The surface covered by this binder combines a helix, the neighboring strands and several loops of a HicA family addiction module toxin. The helix presents an arginine and a lysine beside a patch of small residues, while an adjoining loop offers a leucine and exposed backbone groups. The binder is a 92-residue miniprotein that lays its first two helices across this surface.

Target sequence: MKIYSSREMAKIIGADGWYLVSHNGTSHQQYKHPTKKGRVTIPHPRKELDPKTAKSILKQAGLS

Starting binder sequence: MTDVEFSIRNLRVALAVEDPRELRGMADDIRQMVVWALEEAEEEGGSARSERHIAAAREFIRNFDRVIRMPEEEFFREFRRMLADLLRRLEQ

Structure prediction before any mutation:
Amino acid sequence: MKIYSSREMAKIIGADGWYLVSHNGTSHQQYKHPTKKGRVTIPHPRKELDPKTAKSILKQAGLS
Amino acid sequence: MTDVEFSIRNLRVALAVEDPRELRGMADDIRQMVVWALEEAEEEGGSARSERHIAAAREFIRNFDRVIRMPEEEFFREFRRMLADLLRRLEQ
């Protein structure tokens, strides 16, 4: 079972077209997409993301 | 996509930002992205291309603390210069 890092997850959603944007008062990385609604939030960088968190990021990106 | 490709994409996005406050709000995330690109280049090593990318990323990171502390107008000019320089060097 693959464990994803924040770095890997950022590149996965980046490949789908998500890009960094300014965040409002938080230290979490925020992403937008040119044609998809909403935002994707990746929490503080980690070498190993909890699988629940990784799943949430993919769901936010519309990839799961 | 590689960390360098991810950086190139987001550097272009950042250079299109017209509001200095918005750009400052992205600055820490851009720095983290550049750290990831540096780590990738260091892991690869052994080529002129990777050495150029290492040098470019290190220079960006070295200048970050000074530029991030500048007043808003100076920050906007200087940080955009840093972004453009890094983008040019990563595309080479």

All structures and binding effects described here come from a prediction model, so they are plausible estimates rather than measurements. Each variant is made from the working design, the best one so far, and is compared with it.

The first variant is G25T. Binder G25, in helix 2, only grazes target S22 and H23. The change is computed to be about neutral and is not kept. Threonine makes the same glancing contacts, while binder E22 loses its backbone hydrogen bond to target S22 and binder M26 leaves target L20. There seems to be room for a small side chain, but no reward for this one.

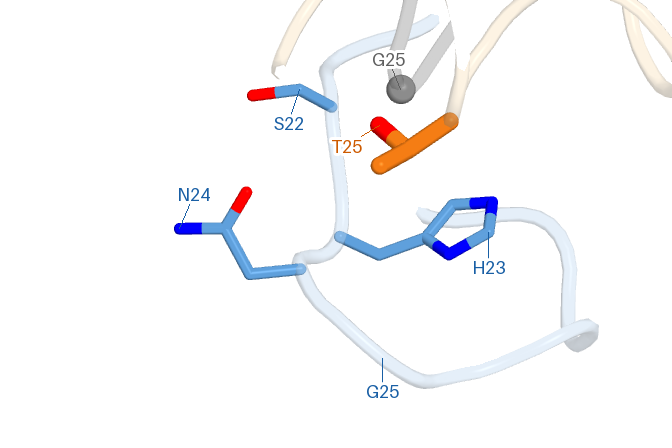
G25T beside target S22, H23, N24 and G25, with the old side chain in gray, the new one in orange and target residues in blue. Each close-up shows one of several predicted models, with close polar atoms joined by dashes; some don't hold up in repeat predictions, and the text doesn't count them.

V13L enlarges a helix 1 residue that rests against target Y19. The result is a large predicted loss. The model cannot place this binder reliably, so there are no new contacts to inspect. Possibly the space beside the tyrosine fits a compact valine but not the longer leucine.

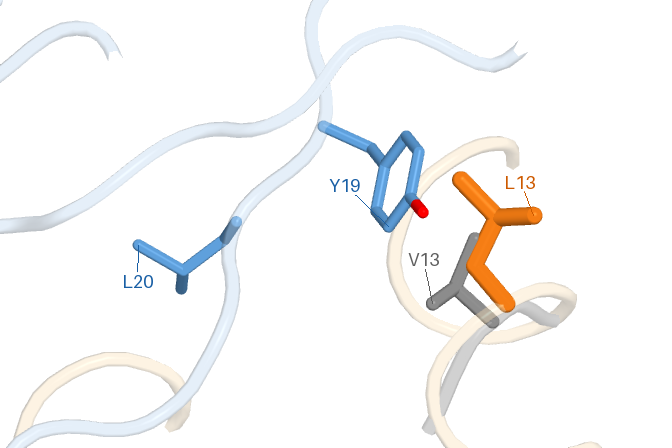
V13L with target Y19 and L20.

D3Y replaces an aspartate near the start of helix 1 that lies against target R7 and K11 and forms salt bridges with both. This variant scores below the working design. Tyrosine still touches both residues and hydrogen bonds to the backbone of target R7, but the salt bridges are gone. Other contacts shift: binder M33 gains target L20, for example, while binder F6 loses target A10. The bulky ring may disturb the seating of the helix.

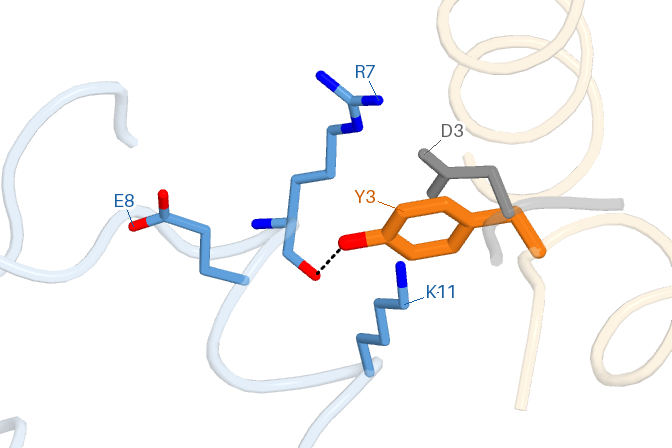
D3Y with target R7, E8 and K11.

In helix 2, W36L changes a tryptophan that covers target S6, R7 and A10. It is computed to be strongly unfavorable, and no dependable binding arrangement emerges. A broad indole ring can span small residues and the aliphatic stem of an arginine together, and leucine probably leaves much of that surface bare.

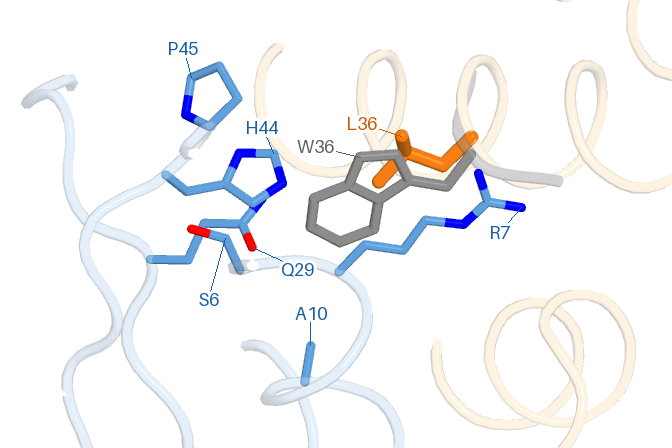
W36L with target S6, R7, A10, Q29, H44 and P45.

Binder M26, also in helix 2, lies along target L20, V21 and S22. With M26N the design is less likely to bind, by the model, and its position on the target becomes uncertain. A short, polar amide is presumably a poor substitute for a flexible, nonpolar chain against this partly hydrophobic loop.

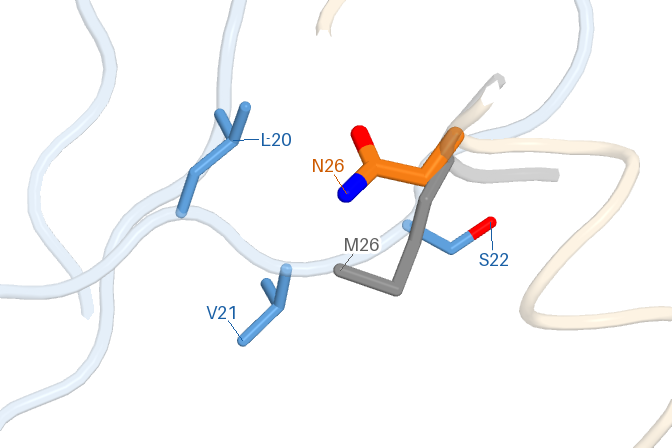
M26N with target L20, V21 and S22.

D3L returns to the aspartate that pairs with target R7 and K11. It brings a large predicted gain and enters the working design. Leucine gives up the salt bridges but stays against both residues. Meanwhile binder E40 forms a salt bridge with target K11, binder R9 reaches target G17, and binder W36 reaches target Q29. Arginine and lysine have long hydrocarbon stems beneath their charged tips. Leucine plausibly covers those stems without the bulk of tyrosine, leaving the tips to the glutamates of helix 2.

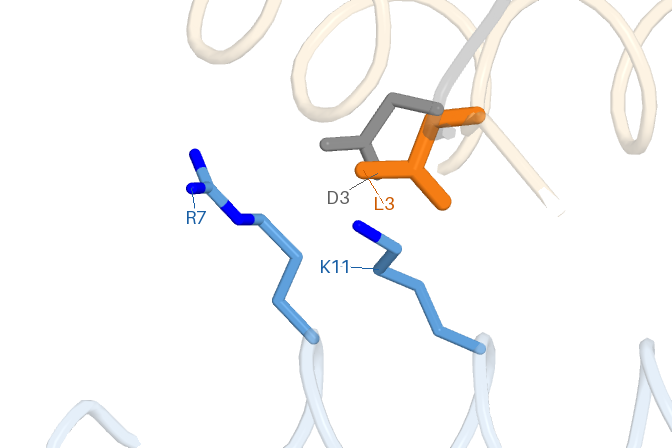
D3L with target R7 and K11.

D29S/E43W alters two acidic residues in helix 2. Binder D29 touches target L20 and Q29 and hydrogen bonds to target H23, while binder E43 pairs with target R7. Together the changes are expected to hurt. The serine keeps the packing and makes a backbone hydrogen bond to target Q29, but the tryptophan finds no steady partner, and helix 1 loses contacts with target A15, G17 and W18. These losses and the missing salt bridge may outweigh new contacts at binder G25 and D28, though the two changes cannot be judged separately.

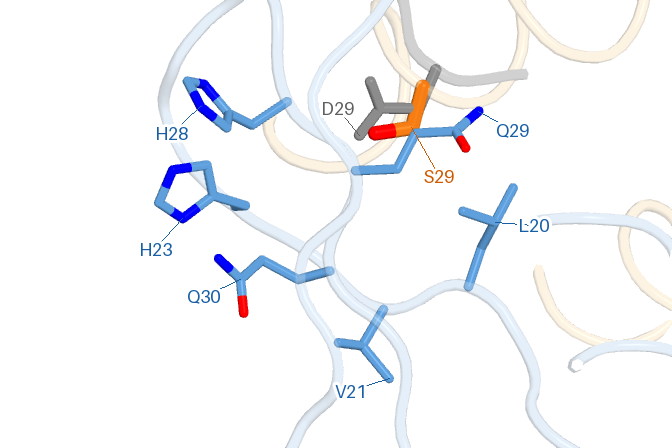
D29S with target L20, V21, H23, H28, Q29 and Q30.

R9Q/N10S/D29L/I30M involves both contacting helices. Binder R9 hydrogen bonds to the backbone of target G14 and W18, and binder N10 to that of target L20. Binder D29 meets target L20, H23 and Q29, and binder I30 just brushes the same leucine. The combination is computed to be very unfavorable, with no trustworthy placement. Shorter side chains at positions 9 and 10 may fail to reach the target backbone, but any of the four changes could contribute.

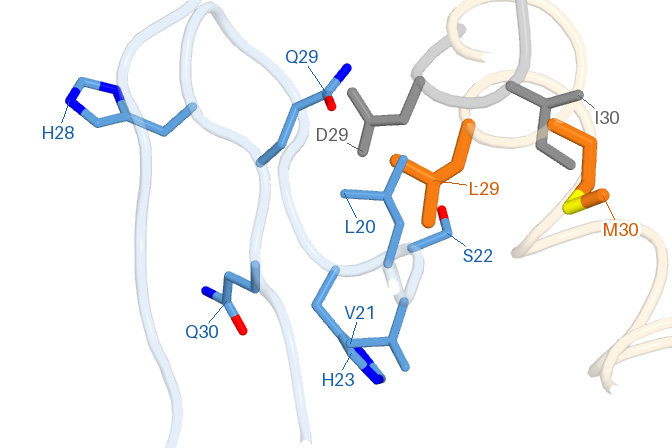
D29L and I30M amid target L20, V21, S22, H23, H28, Q29 and Q30.

R9K/E40R exchanges the same backbone-binding arginine for lysine and reverses the charge of the glutamate paired with target K11. It scores far below the working design, and the model cannot settle on a complex. Lysine lacks arginine's spread of hydrogen bond donors, and an arginine at position 40 would face a positive partner. Either could account for the result.

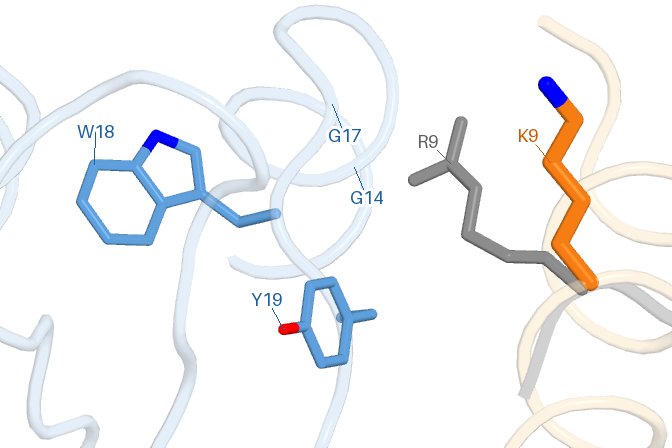
R9K near target G14, G17, W18 and Y19, with the variant laid onto the earlier design's pose.

R9E/E22D/E40V/E43R changes binder R9 again, along with E22, whose backbone bonds to target S22, and the glutamates that pair with target K11 and R7. The predicted loss is large. The binder sits differently, with positions 9, 40 and 43 out of steady contact and its D22 skimming target P34 and T35. Removing polar anchors from both helices at once probably leaves too little to specify the original orientation.

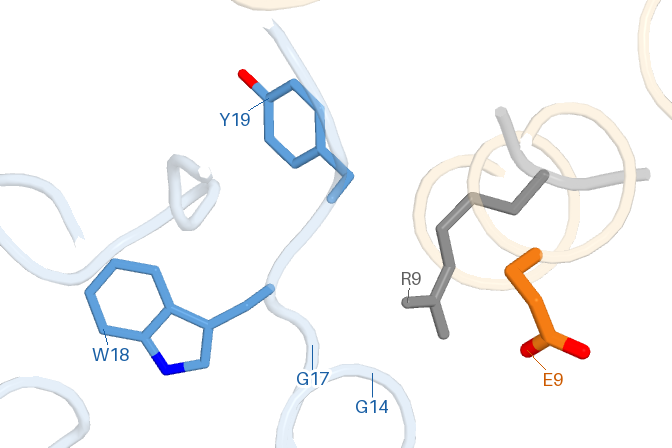
R9E with target G14, G17, W18 and Y19.

E40D shortens the partner of target K11 by one methylene group and keeps its charge. By the model, this variant is much less likely to bind. The aspartate forms salt bridges with both target R7 and K11, and binder E22 gains packing against target S22, so the contacts do not explain the result. Aspartate's lower helix propensity is one possible cause.

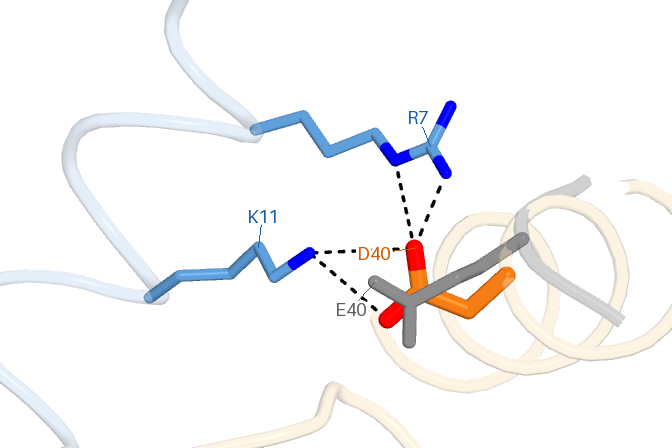
E40D with target R7 and K11.

E22D/E39M/E40D/E43Y combines a change beside target S22 with changes to the helix 2 glutamates that pair with target R7 and K11. It is expected to hurt badly. The binder adopts another orientation, in which its D22 lightly touches target P34 and T35 and the other new residues have no lasting contact. The glutamates may be needed to hold helix 2 against the basic patch, although E40D alone already carries a large predicted penalty.

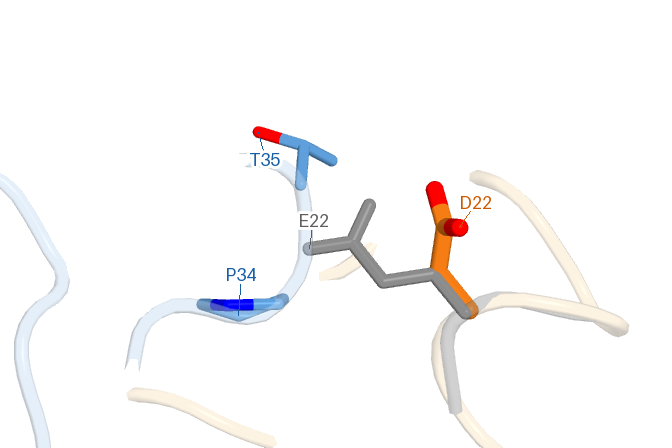
E22D near target P34 and T35, with the old binder laid onto the new pose.

L3F/G25D replaces the leucine lying on target R7 and K11 and the glycine close to target S22 and H23. The pair is computed to be strongly unfavorable. Phenylalanine retains the leucine's partners, and the aspartate hydrogen bonds to target S22 and the backbone of target H23, N24 and G25. However, binder F6 loses target A10 and Y31. The new polar bonds may not repay that lost packing, or the cost of stripping water from a carboxylate. Neither change is tested alone.

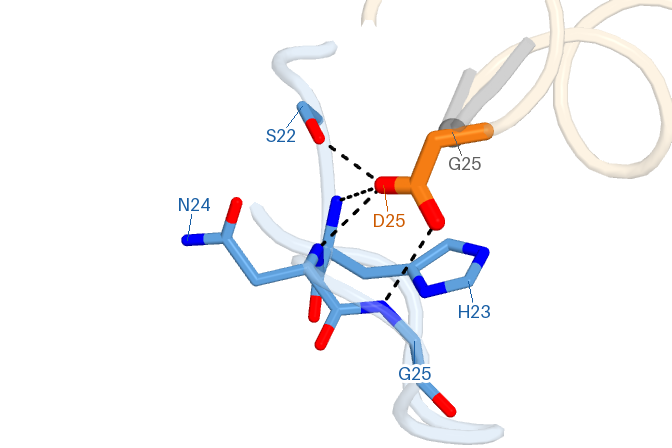
Binder G25D with target S22, H23, N24 and G25.

M26A trims the methionine that lies along target L20, V21 and S22. The outcome is a predicted loss. Alanine reaches only the serine, and binder F6 again parts from target A10, although binder N10 gains target Y19. Taken with M26N, this suggests that position 26 needs length as well as nonpolar character.

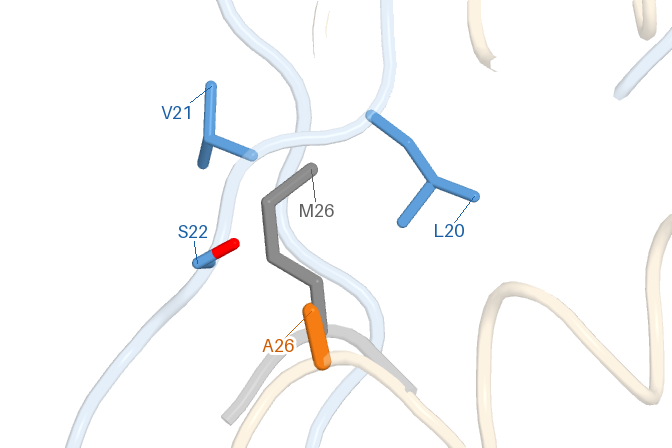
M26A with target L20, V21 and S22.

F6N/D29L changes the helix 1 ring that covers target A10, G14 and Y31, together with the aspartate beside target L20, H23 and Q29. The variant scores far below the working design and has no well-defined position on the target. Alanine and glycine leave a shallow surface that suits an aromatic ring, so losing the phenylalanine is a plausible cause. D29L, present in an earlier large loss, may share the responsibility.

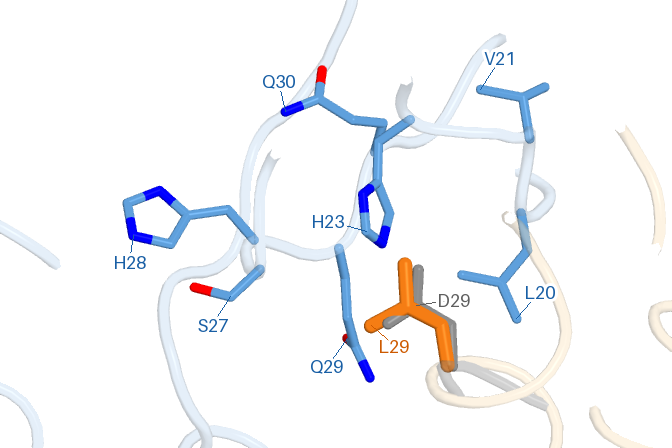
D29L near target L20, V21, H23, S27, H28, Q29 and Q30, with the variant laid onto the earlier design's pose.

E18R/I30H alters a binder loop residue with no steady target contact and the helix 2 isoleucine at the edge of target L20. The pair is computed to be favorable, and both changes join D3L in the working design. The histidine now rests against target L20, while the arginine remains without a partner. A flat ring fitting against the leucine is the visible explanation, but an indirect effect of the loop's new charge cannot be excluded.

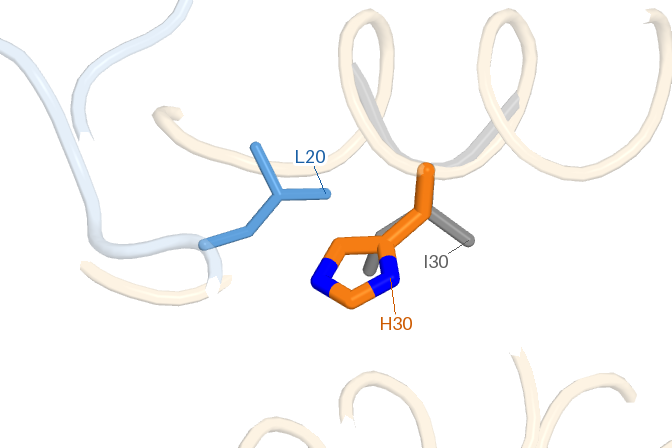
I30H with target L20.

In D28H/D29S/H53Q/D65E, only binder D29 starts with steady contacts, to target L20, H23 and Q29. Position 28 is its neighbor in helix 2, and positions 53 and 65 lie in helix 3. The set is expected to help, and all four changes are carried forward. Binder H28 leans on target T26, while binder S29 touches target L20 and makes a backbone hydrogen bond to target Q29. The backbones of binder G25 and target H23 also bond, and binder Q32 and M33 reach target Q29 and Y31, respectively. The helix 3 changes make no steady contact. A small serine may let helix 2 settle closer, but D29S also appears in a predicted loss with E43W, so credit belongs to the set.

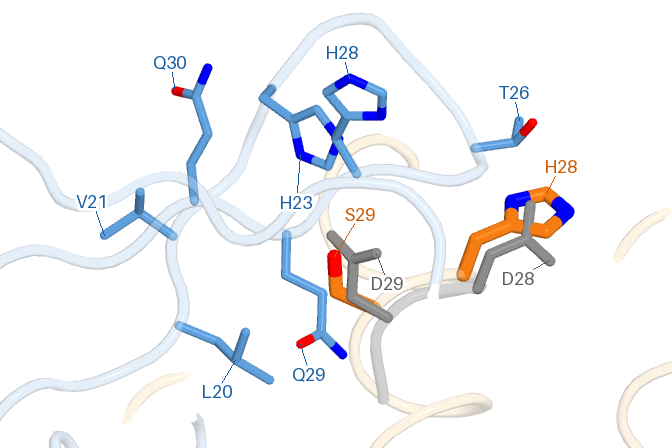
Binder D29S and D28H with target L20, V21, H23, T26, H28, Q29 and Q30.

N10S/E39Q shortens the asparagine bonded to the backbone of target L20 and neutralizes a glutamate paired with target R7. A large predicted loss follows. The binder shifts to a different arrangement, with the serine against target A15 and the glutamine scarcely reaching target R7. Each change removes a polar link that probably helps align one helix, and their effects cannot be separated.

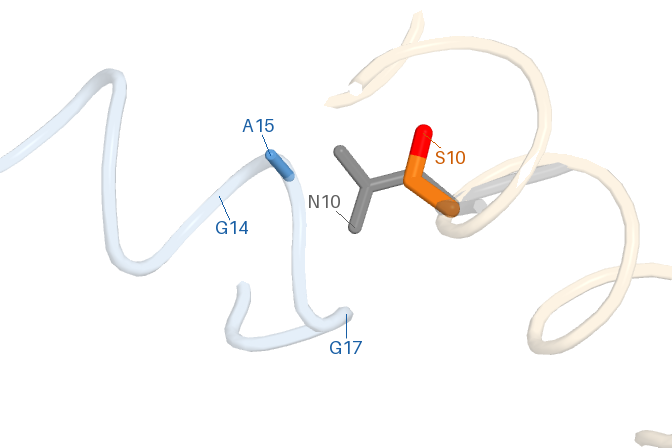
N10S near target G14, A15 and G17, with the old binder laid onto the new pose.

Q32V/E39Y/E40A/E43L replaces the glutamine lying against target Q29 and P45 and the glutamates facing target R7 and K11. The model finds this variant far less likely to bind and gives it no reliable placement. The likely reason is that these largely nonpolar replacements leave the basic patch without countercharges, though the change at position 32 may also matter.

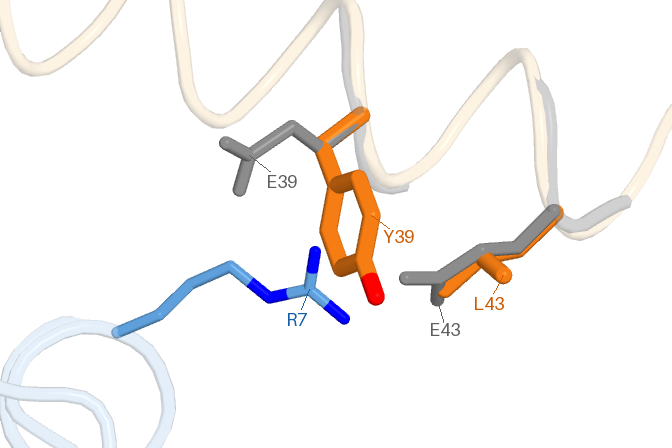
E39Y and E43L near target R7, with the variant laid onto the earlier design's pose.

The best design overall carries D3L/E18R/D28H/D29S/I30H/H53Q/D65E. It scores far above the starting binder, and its interface is predicted with confidence.

Final binder sequence: MTLVEFSIRNLRVALAVRDPRELRGMAHSHRQMVVWALEEAEEEGGSARSERQIAAAREFIRNFERVIRMPEEEFFREFRRMLADLLRRLEQ

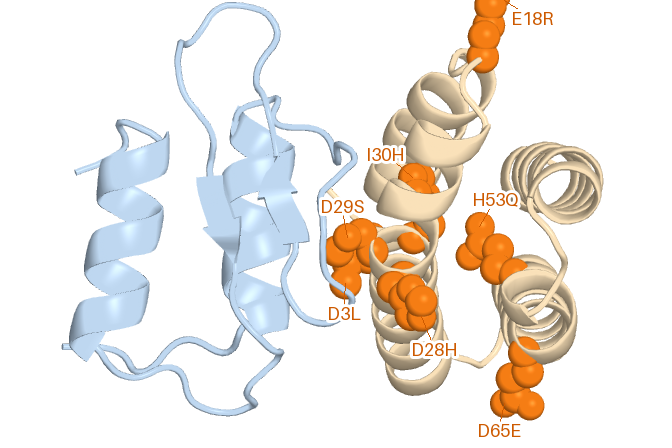
The whole final complex, with the target in pale blue, the binder in pale orange and side chains that differ from the start as orange spheres.

Against this target, the predictions favor a binder that meets both the stems and the charged tips of target R7 and K11: leucine at binder position 3 for the stems, and glutamates at 39, 40 and 43 for the tips. They favor large aromatics, binder F6 and W36, over the small residues around target A10, and binder R9 and N10 as hydrogen bond partners for the exposed backbone at target G14, W18 and L20. Along the target loop from Y19 to T26, the preferred binder has a compact valine at 13, a small residue at 25 and a long, nonpolar methionine at 26, with histidines at 28 and 30 flanking a serine at 29. Single changes support the preferences at 3, 13, 26, 36 and 40, whereas the rest depend mainly on contacts and combined changes.

The predictions argue against aromatic rings at position 3, a longer side chain at 13, smaller ones at 26 or 36, and removal of the acidic cluster. Even conservative changes such as V13L and E40D are expected to be costly, and added hydrogen bonds or salt bridges do not by themselves signal better predicted binding.